Stepwise changes to an antibody Fv against a methyltransferase type 11 domain-containing protein

The target is a methyltransferase type 11 domain-containing protein from Ignavibacteria.

Target sequence: MKIIIGAGRTKYKGWFNTDKRILNVTDEKHFQRLFGKRKIDFILAEHVLEHLTIDQINMMIKNLEKYSNENLNIRIAVPDGNNSDNNYINMVKPGGTGDGSSDHKNLFTYKSLNKIFLKHRFRPTLVEYWDETGIFHSSYNDDEKGNILRSSVNDPRNKEDKLFYTSLIVDYHK

Starting Fv, with heavy (HC) and light (LC) chains each numbered sequentially: VH: QVQLKQSDAELVKPGASVKISCKASGYTSNNIIAHWVKQKPEQGLDWIGYINTRDDEIKYNEKFKDKVTLTADKSSSTASMHLNSLTSEDSAVYFCKRNSRRNMYWGQGTTLTVSS VL: DILMTQSHKFMSTSVGDRVSITCKASQDILEMLAWYQQKPGRSPKVLIYSASKRVTGVPDRFTGSGSGTDFTLTISNVQSEDLTDYFCQQMYEVPLTFGVGTKLELK

Co-folded model of the target and the binder:
């Protein structure tokens, strides 16, 4: 199965859309009810994890492991704390000026996000990120692992010669 | 086409200070991201630090934190490194490296000789 | 700090041969590694970024491979101009440390 966590209005062909009422990622009973006979192959979570505490993310990963196949891929997109643009950081930081930022719990980098997933033995593949020296890297294309609307190529705020908004995009797998 | 021109070689006395500059031409970015690297003769490369003018971010390798001050001037597209309290251990070739999107550009190097 | 180890300071080869230069990181750096070539009296020139991606204009006889902690730069069909120094650099975390280099020499 291909699952979108926190889908909102996002719909992709062949993906099962969920929101917190249908699938609370911290509640194993929701996983058992939805996936007890079915195994998850792909998870797409675009701008969800920054609203969760570290403990809640750990609970989510444990639930995902329990109800997934061996070839699970978890595609995460979150605001990138290594983006050196002060306007961007002020928008996305916890308590920032952007939509939903008042509820942000964390501003992740690939190091801090990877650290959480590595505790559960998930290996990261960096898809789109700023490094610690202010250089942007992307191998992102729309693919079978899930489309990210707030990616460098898809976000309408971005111009041909300037990136106004980027996400940290990481694929986690075993 | 981007070119980085570093300041000329310097011969200075112990205890002095020196400023090494790195000026870009053919570079159209309105921000400067510059790295500095030290290479002693017959030795490897040491990363000194970087400066990013977008948010005035400066990071130093801890071993150089008290030796080096990094600055940048966007109007002249020039990054600079100030070394203080010079000793013979500071004698080296110093490189600037400038980043632009996906490209890396290196300056020609500046030889610093600290001798009495 | 992440230690980058190039186990061979010198390697001997012949023109036309295939040679592999290794670099090992003291911790997992994913694919965040660059390879540089440096000729005597010159500044470093980047060959490979992100462990395996060749910079535009670099000959296809240069290939990078590896991830995690173990990385390799392979030069197929070695040319005389390739007989120089090669450095790796990790791009995973500050300070962005270098290997000590490998000098490729004529056998």
């Amino acid at each position: 199965m291909k699952i979108i966590i926190g889908a909102g209005r996002t719909k992709y062909k062949g993906w099962f859309n969920t929101d917190k009422r249908i699938l609370n990622v911290t509640d194993e009973k929701h996983f058992q009810r939805l996936f007890g006979k079915r195994k998850i192959d792909f998870i797409l979570a675009e701008h969800v994890l920054e609203h969760l505490t570290i403990d809640q993310i750990n609970m989510m990963i444990k639930n995902l492991e329990k109800y997934s196949n061996e070839n699970l891929n978890i595609r995460i997109a979150v605001p990138d704390g290594n983006n050196s643009d002060n306007n961007y950081i002020n928008m996305v930081k916890p308590g920032g000026t952007g939509d939903g930022s008042s509820d942000h719990k964390n501003l992740f980098t690939y190091k801090s996000l990877n650290k959480i997933f590595l505790k559960h033995r998930f290996r990261p593949t960096l898809v789109e990120y700023w490094d610690e020296t202010g250089i942007f890297h992307s191998s992102y294309n729309d693919d079978e692992k899930g489309n990210i609307l707030r990616s460098s190529v898809n976000d309408p705020r971005n111009k041909e010669d300037k990136l106004f908004y980027t996400s940290l995009i990481v694929d986690y797998h075993k | 086409q981007v070119q980085l021109k570093q300041s000329d070689a310097e011969l200075v006395k112990p205890g002095a200070s020196v400023k090494i500059s790195c000026k870009a031409s053919g570079y159209t970015s309105n921000n400067i991201i510059a790295h500095w690297v030290k290479q002693k003769p017959e030795q490897g490369l040491d990363w000194i630090g970087y400066i990013n003018t977008r948010d005035d971010e400066i990071k130093y390798n801890e071993k150089f934190k008290d030796k080096v001050t990094l600055t940048a001037d966007k109007s002249s597209s020039t990054a600079s490194m100030h070394l203080n309290s010079l000793t013979s251990e500071d004698s080296a070739v110093y490189f600037c490296k400038r980043n632009s999107r996906r490209n890396m550009y290196w300056g020609q190097g500046t030889t610093l000789t600290v001798s009495s | 700090d992440i230690l980058m180890t190039q186990s061979h300071k010198f390697m001997s080869t012949s023109v036309g041969d295939r040679v592999s230069i290794t670099c090992k990181a003291s911790q997992d750096i994913l694919e965040m590694l660059a390879w540089y070539q440096q000729k005597p009296g010159r500044s470093p020139k980047v060959l490979i970024y992100s462990a395996s991606k060749r910079v535009t204009g670099v000959p296809d006889r240069f290939t990078g491979s590896g991830s995690g902690t173990d990385f390799t730069l392979t030069i197929s069909n070695v040319q005389s101009e390739d007989l120089t120094d090669y450095f790796c650099q990790q791009m995973y975390e500050v300070p962005l440390t270098f290997g000590v280099g490998t000098k490729l020499e004529l056998k």

All structures and binding outcomes here are computed rather than measured, and express how a predictive model rates each variant's interface.

1. Changing HC Ser29 to Leu, in CDR-H1, reduces predicted binding. The serine has no stable contact with the target, and the model cannot place the leucine variant reliably, so contacts do not explain the loss. The starting design remains the running best.

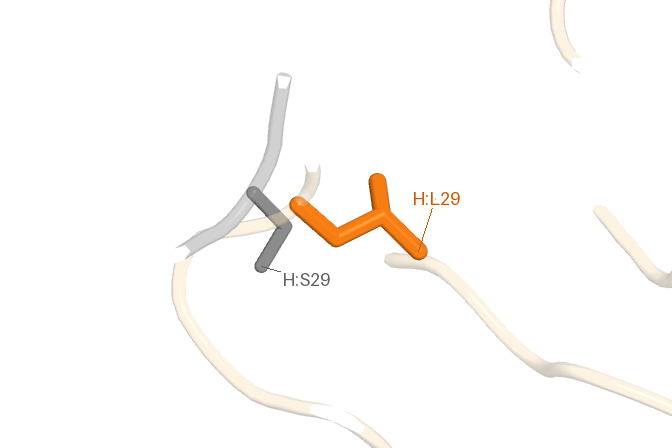
HC Ser29 to Leu, overlaid on the earlier pose, with the old side chain gray and the new one orange; target residues, blue elsewhere, are too distant to appear. In every panel, a dashed line is a polar contact in that particular model; the text goes by what most predictions agree on, which may be fewer bonds.

2. With HC Ile33 to Val, HC Asp55 to Ser and LC Leu30 to Lys, the Fv is far less likely to bind, by the model. Ile33 grazes target Thr133, Gly134 and Ile135, Asp55 rests against target Ser84, and Leu30 covers target Pro124 and Leu126. A charged lysine may suit that nonpolar patch poorly, although its effect is not isolated.

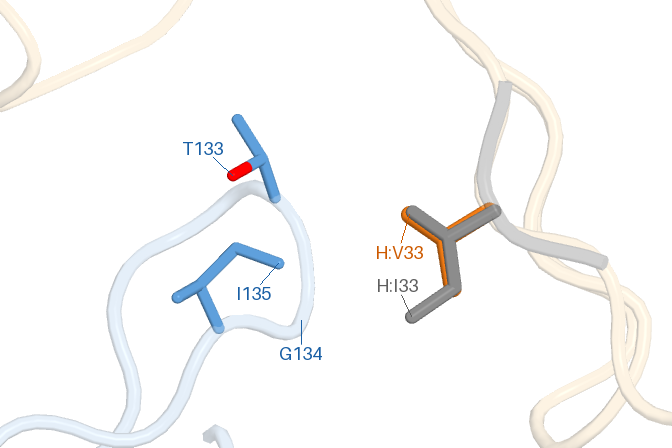
HC Ile33 to Val, overlaid on the earlier pose, with target Thr133, Gly134 and Ile135.

3. Predicted binding falls when LC Ser50 changes to Ala in CDR-L2. The serine only brushes target His137, but alanine differs by just the hydroxyl, which suggests that a polar group is useful here.

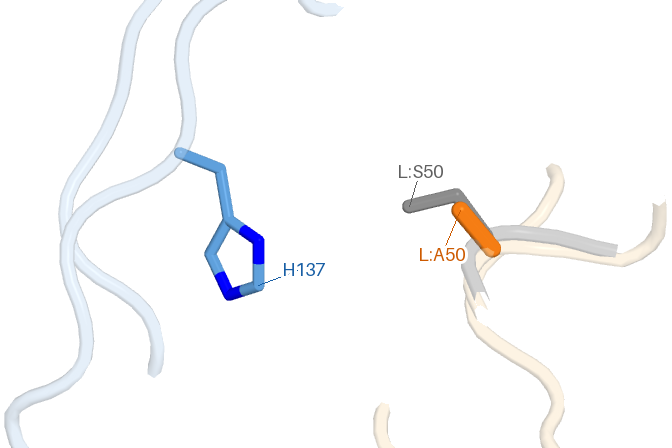
LC Ser50 to Ala beside target His137.

4. HC Asn52 to Lys, HC Arg102 to Lys and LC Tyr92 to Asn together reduce predicted binding. Asn52 hydrogen-bonds to target Ser84, while Arg102 has no regular partner. Tyr92 lies against target Tyr110 and Lys111, and its backbone bonds to the former. Losing either the short amide or the aromatic ring could be responsible.

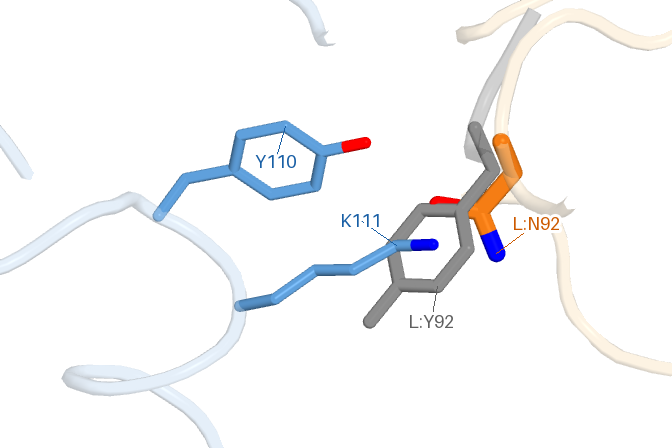
LC Tyr92 to Asn with target Tyr110 and Lys111.

5. Combining HC Arg54 to Asp, HC Asp55 to Ser and LC Met32 to Ile makes binding less likely, by the model. In the running best, both CDR-H2 residues touch target Ser84, Arg54 also meets target Asp85, and Met32 fits against target Tyr110 and Tyr129. The variant has no dependable modelled complex, and the loss cannot be assigned to one change.

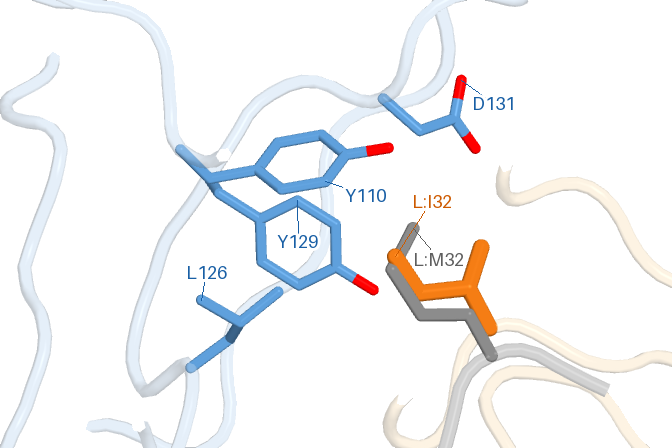
LC Met32 to Ile among target Tyr110, Leu126, Tyr129 and Asp131.

6. LC Glu93 to Asp, in CDR-L3, sharply reduces predicted binding. The glutamate lies along target Lys111 and forms a salt bridge with it. Aspartate keeps the charge but is one methylene shorter, so reach probably matters.

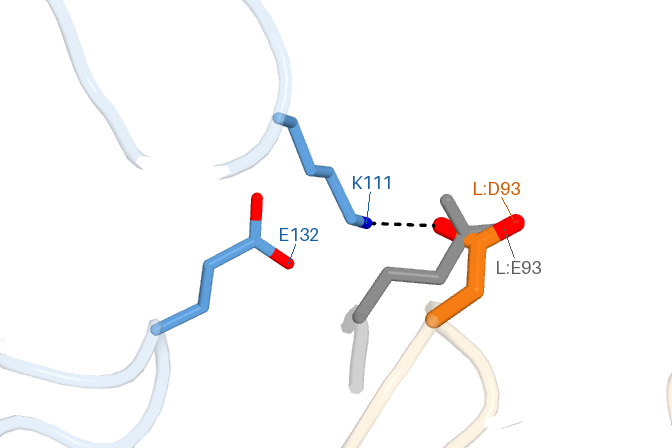
LC Glu93 to Asp near target Lys111 and Glu132.

7. After HC Tyr50 to Ile, HC Asp55 to Tyr and LC Leu30 to Asn, predicted binding is much lower. Tyr50 contacts target Thr133 and hydrogen-bonds to the backbone of target Glu132, which an isoleucine side chain cannot do. Extra bulk beside target Ser84 and a polar amide facing target Pro124 and Leu126 may also contribute.

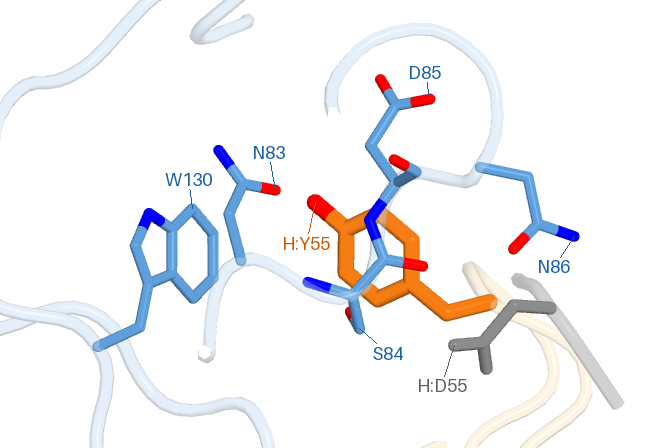
HC Asp55 to Tyr, overlaid on the earlier pose, near target Ser84, Asp85 and Asn86.

8. HC Arg54 to Ile leaves the Fv far less likely to bind, by the model. The arginine rests on target Ser84 and Asp85, a polar loop that plausibly accommodates a branched hydrocarbon poorly.

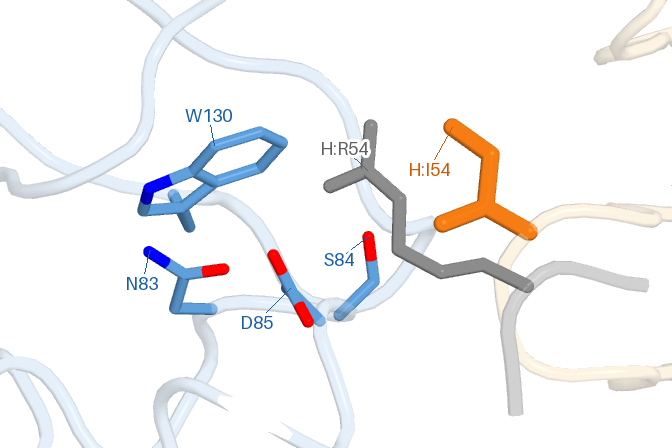
HC Arg54 to Ile with target Asn83, Ser84, Asp85 and Trp130.

9. HC Arg54 to Asp, now alone, improves predicted binding and gives a new running best. Aspartate keeps the contact with target Ser84 but not with Asp85. Elsewhere, HC Arg101 gains target Leu163, LC Leu30 loses target Pro124, and LC Val94 loses its backbone bond to target Glu132. A short polar residue may fit this loop better, but charge pairing with Asp85 cannot explain the gain. The loss in trial 5 thus appears to involve one or both of the accompanying changes.

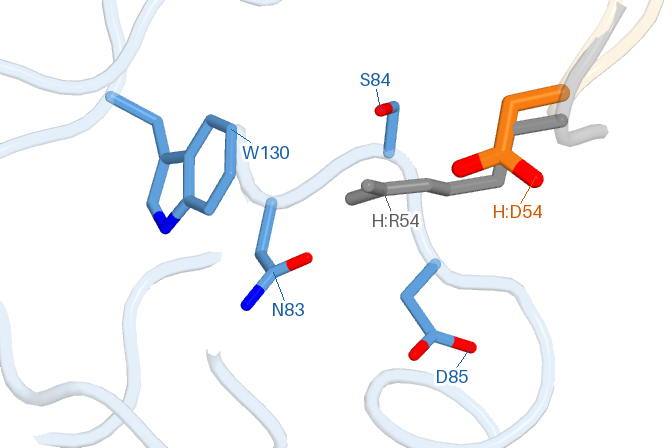
HC Arg54 to Asp with target Asn83, Ser84, Asp85 and Trp130.

10. Changing HC Ile33 to Tyr greatly reduces predicted binding. The CDR-H1 isoleucine skims target Thr133 and Gly134. There may be too little room for a ring, although the variant's placement is too uncertain to show this.

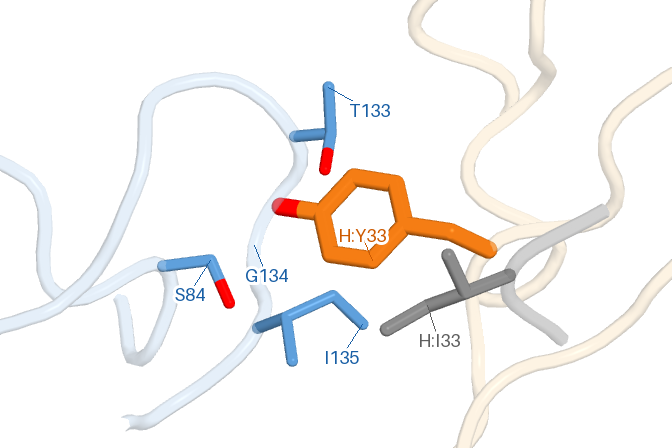
HC Ile33 to Tyr, overlaid on the earlier pose, with target Ser84, Thr133, Gly134 and Ile135.

11. A variant with HC His35 to Arg, HC Tyr50 to Lys and LC Val94 to Glu is much less likely to bind, by the model. All three original residues meet the target's Glu132–Thr133 loop, the valine only lightly. Long charged side chains may crowd it, and the new glutamate may repel target Glu132.

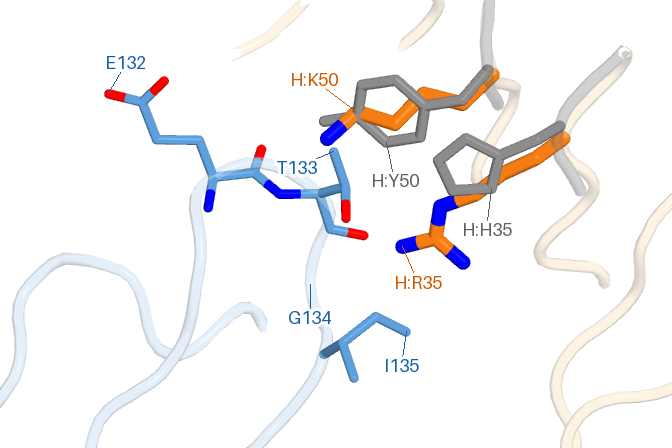
HC His35 to Arg and HC Tyr50 to Lys, overlaid on the earlier pose, with target Glu132 through Ile135.

12. HC Tyr50 to Trp, HC Asn99 to Tyr and LC Tyr92 to Gly bring a steep fall in predicted binding. The HC changes add bulk where the old residues already touch target Thr133 and Ile135. Glycine removes the ring lying against target Tyr110 and Lys111. Crowding and lost packing are both plausible causes.

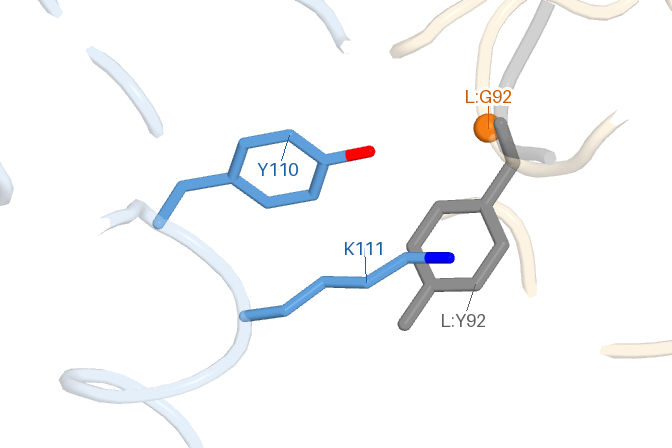
LC Tyr92 to Gly with target Tyr110 and Lys111.

13. With HC Arg101 to Gln, HC Asn103 to Lys and LC Val94 to Leu, predicted binding improves, and all three are carried forward. In CDR-H3, Arg101 touches target Leu163 and bonds to the backbone of target Glu160. Glutamine instead nestles against target Trp130 and Leu163, bonds to the Leu163 backbone and pairs main chain to main chain with target Phe136. Leu94 restores the backbone bond to target Glu132, while HC position 103 has no stable contact before or after. HC His35 and HC Asp54 gain bonds to the backbones of target Thr133 and Asn86, respectively, although Asp54 nears the like-charged target Asp85 and HC Tyr50 loses its contacts. No single change can be credited from this trial.

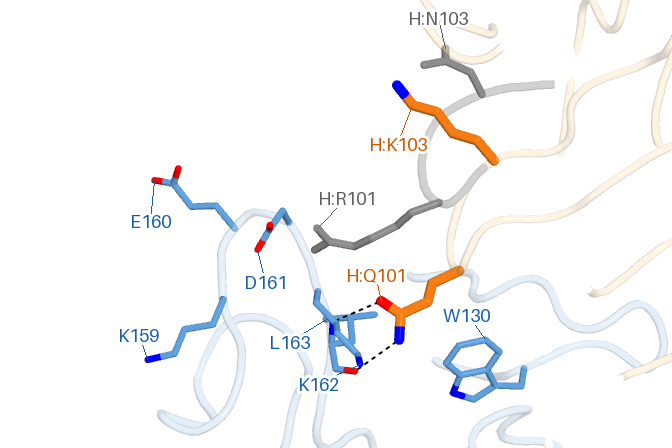
HC Arg101 to Gln and HC Asn103 to Lys, with target Trp130 and Lys159 through Leu163.

14. HC Ser29 to Leu, HC Ile32 to Val and LC Met32 to Val make the Fv more likely to bind, by the model, and it becomes the running best. Neither HC position holds a target contact before or after. LC Val32 keeps target Tyr129 but gives up the methionine's contacts with Tyr110 and Leu126. The gains lie elsewhere: HC Asn30 meets target Lys162, HC Ile33 meets target Ser84, and HC Asn99 bonds to target Thr133. The loops may have resettled. Since Leu29 alone is unfavorable in trial 1, its cost seems either outweighed or dependent on context.

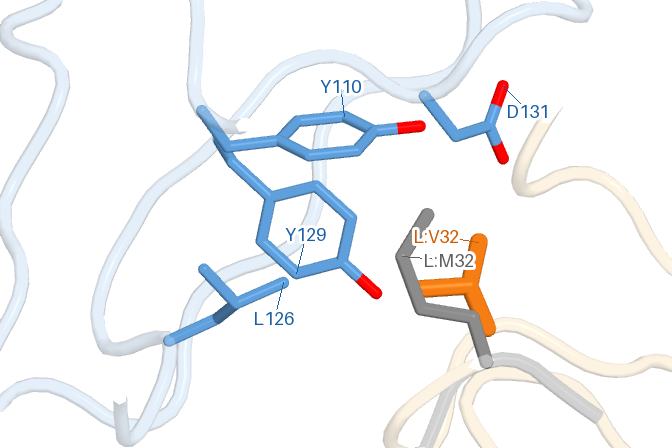
LC Met32 to Val among target Tyr110, Leu126, Tyr129 and Asp131.

15. Together, HC Leu29 to Pro, HC Val32 to Ala and HC Gln101 to Glu reduce predicted binding. The contacts do not explain this: glutamate retains those of glutamine, the CDR-H1 positions still have no stable partner, and LC Glu93 gains packing against target Lys111. A charge beside target Trp130 and Leu163, or a reshaped CDR-H1, might be the cause.

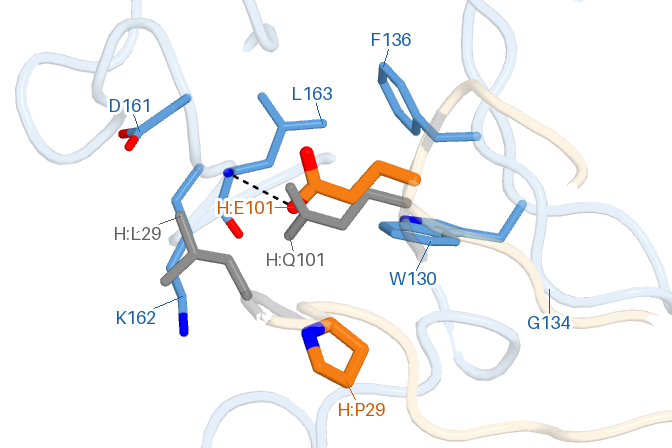
HC Gln101 to Glu and HC Leu29 to Pro, with target residues including Trp130, Phe136 and Leu163.

16. Returning HC Gln101 to Arg strongly reduces predicted binding. Arginine keeps the main-chain bond to target Phe136 and still touches target Leu163, but loses target Trp130 and the bond to the Leu163 backbone. HC Asn52 and HC Asp55 also lose their interactions with target Ser84 and Asn86, while CDR-L3 gains contacts with target Tyr110 and Lys111. This isolated change suggests that the shorter, neutral amide fits the site much better.

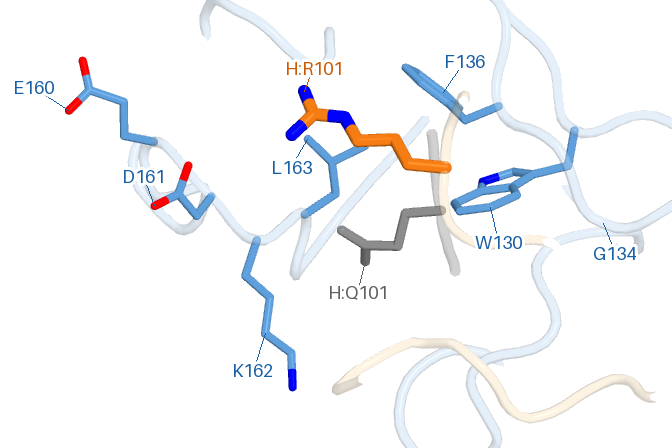
HC Gln101 to Arg, with target residues including Trp130, Phe136 and Leu163.

The best design overall is that of trial 14, whose predicted binding is greatly improved over the start. It carries HC Leu29, Val32, Asp54, Gln101 and Lys103, with LC Val32 and Leu94.

Final sequences: VH: QVQLKQSDAELVKPGASVKISCKASGYTLNNVIAHWVKQKPEQGLDWIGYINTDDDEIKYNEKFKDKVTLTADKSSSTASMHLNSLTSEDSAVYFCKRNSQRKMYWGQGTTLTVSS VL: DILMTQSHKFMSTSVGDRVSITCKASQDILEVLAWYQQKPGRSPKVLIYSASKRVTGVPDRFTGSGSGTDFTLTISNVQSEDLTDYFCQQMYELPLTFGVGTKLELK

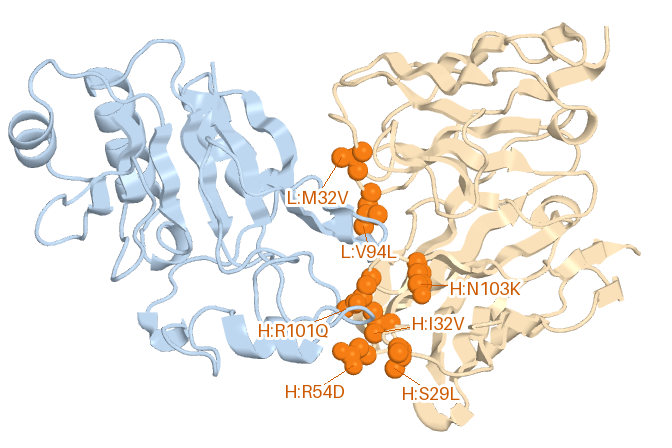
The final complex, with the target pale blue, the binder pale orange and side chains that differ from the start as orange spheres.

Against this target, the predictions favor a neutral amide at HC 101, where it can lie against target Trp130 and Leu163 and bond to the nearby backbone. Single changes also support aspartate at HC 54 by the target's Ser84–Asn86 stretch, glutamate at LC 93 to reach target Lys111, and a hydroxyl at LC 50 for target His137. Combined trials, which are less decisive, support keeping HC His35 and Asn99 around target Thr133, HC Asn52 by target Ser84, an aromatic LC Tyr92 against target Tyr110, and a nonpolar LC Leu30 over target Pro124 and Leu126. The predictions disfavor arginine at HC 101, isoleucine at HC 54, a shortened acid at LC 93, and added bulk or charge around target Glu132 through Ile135.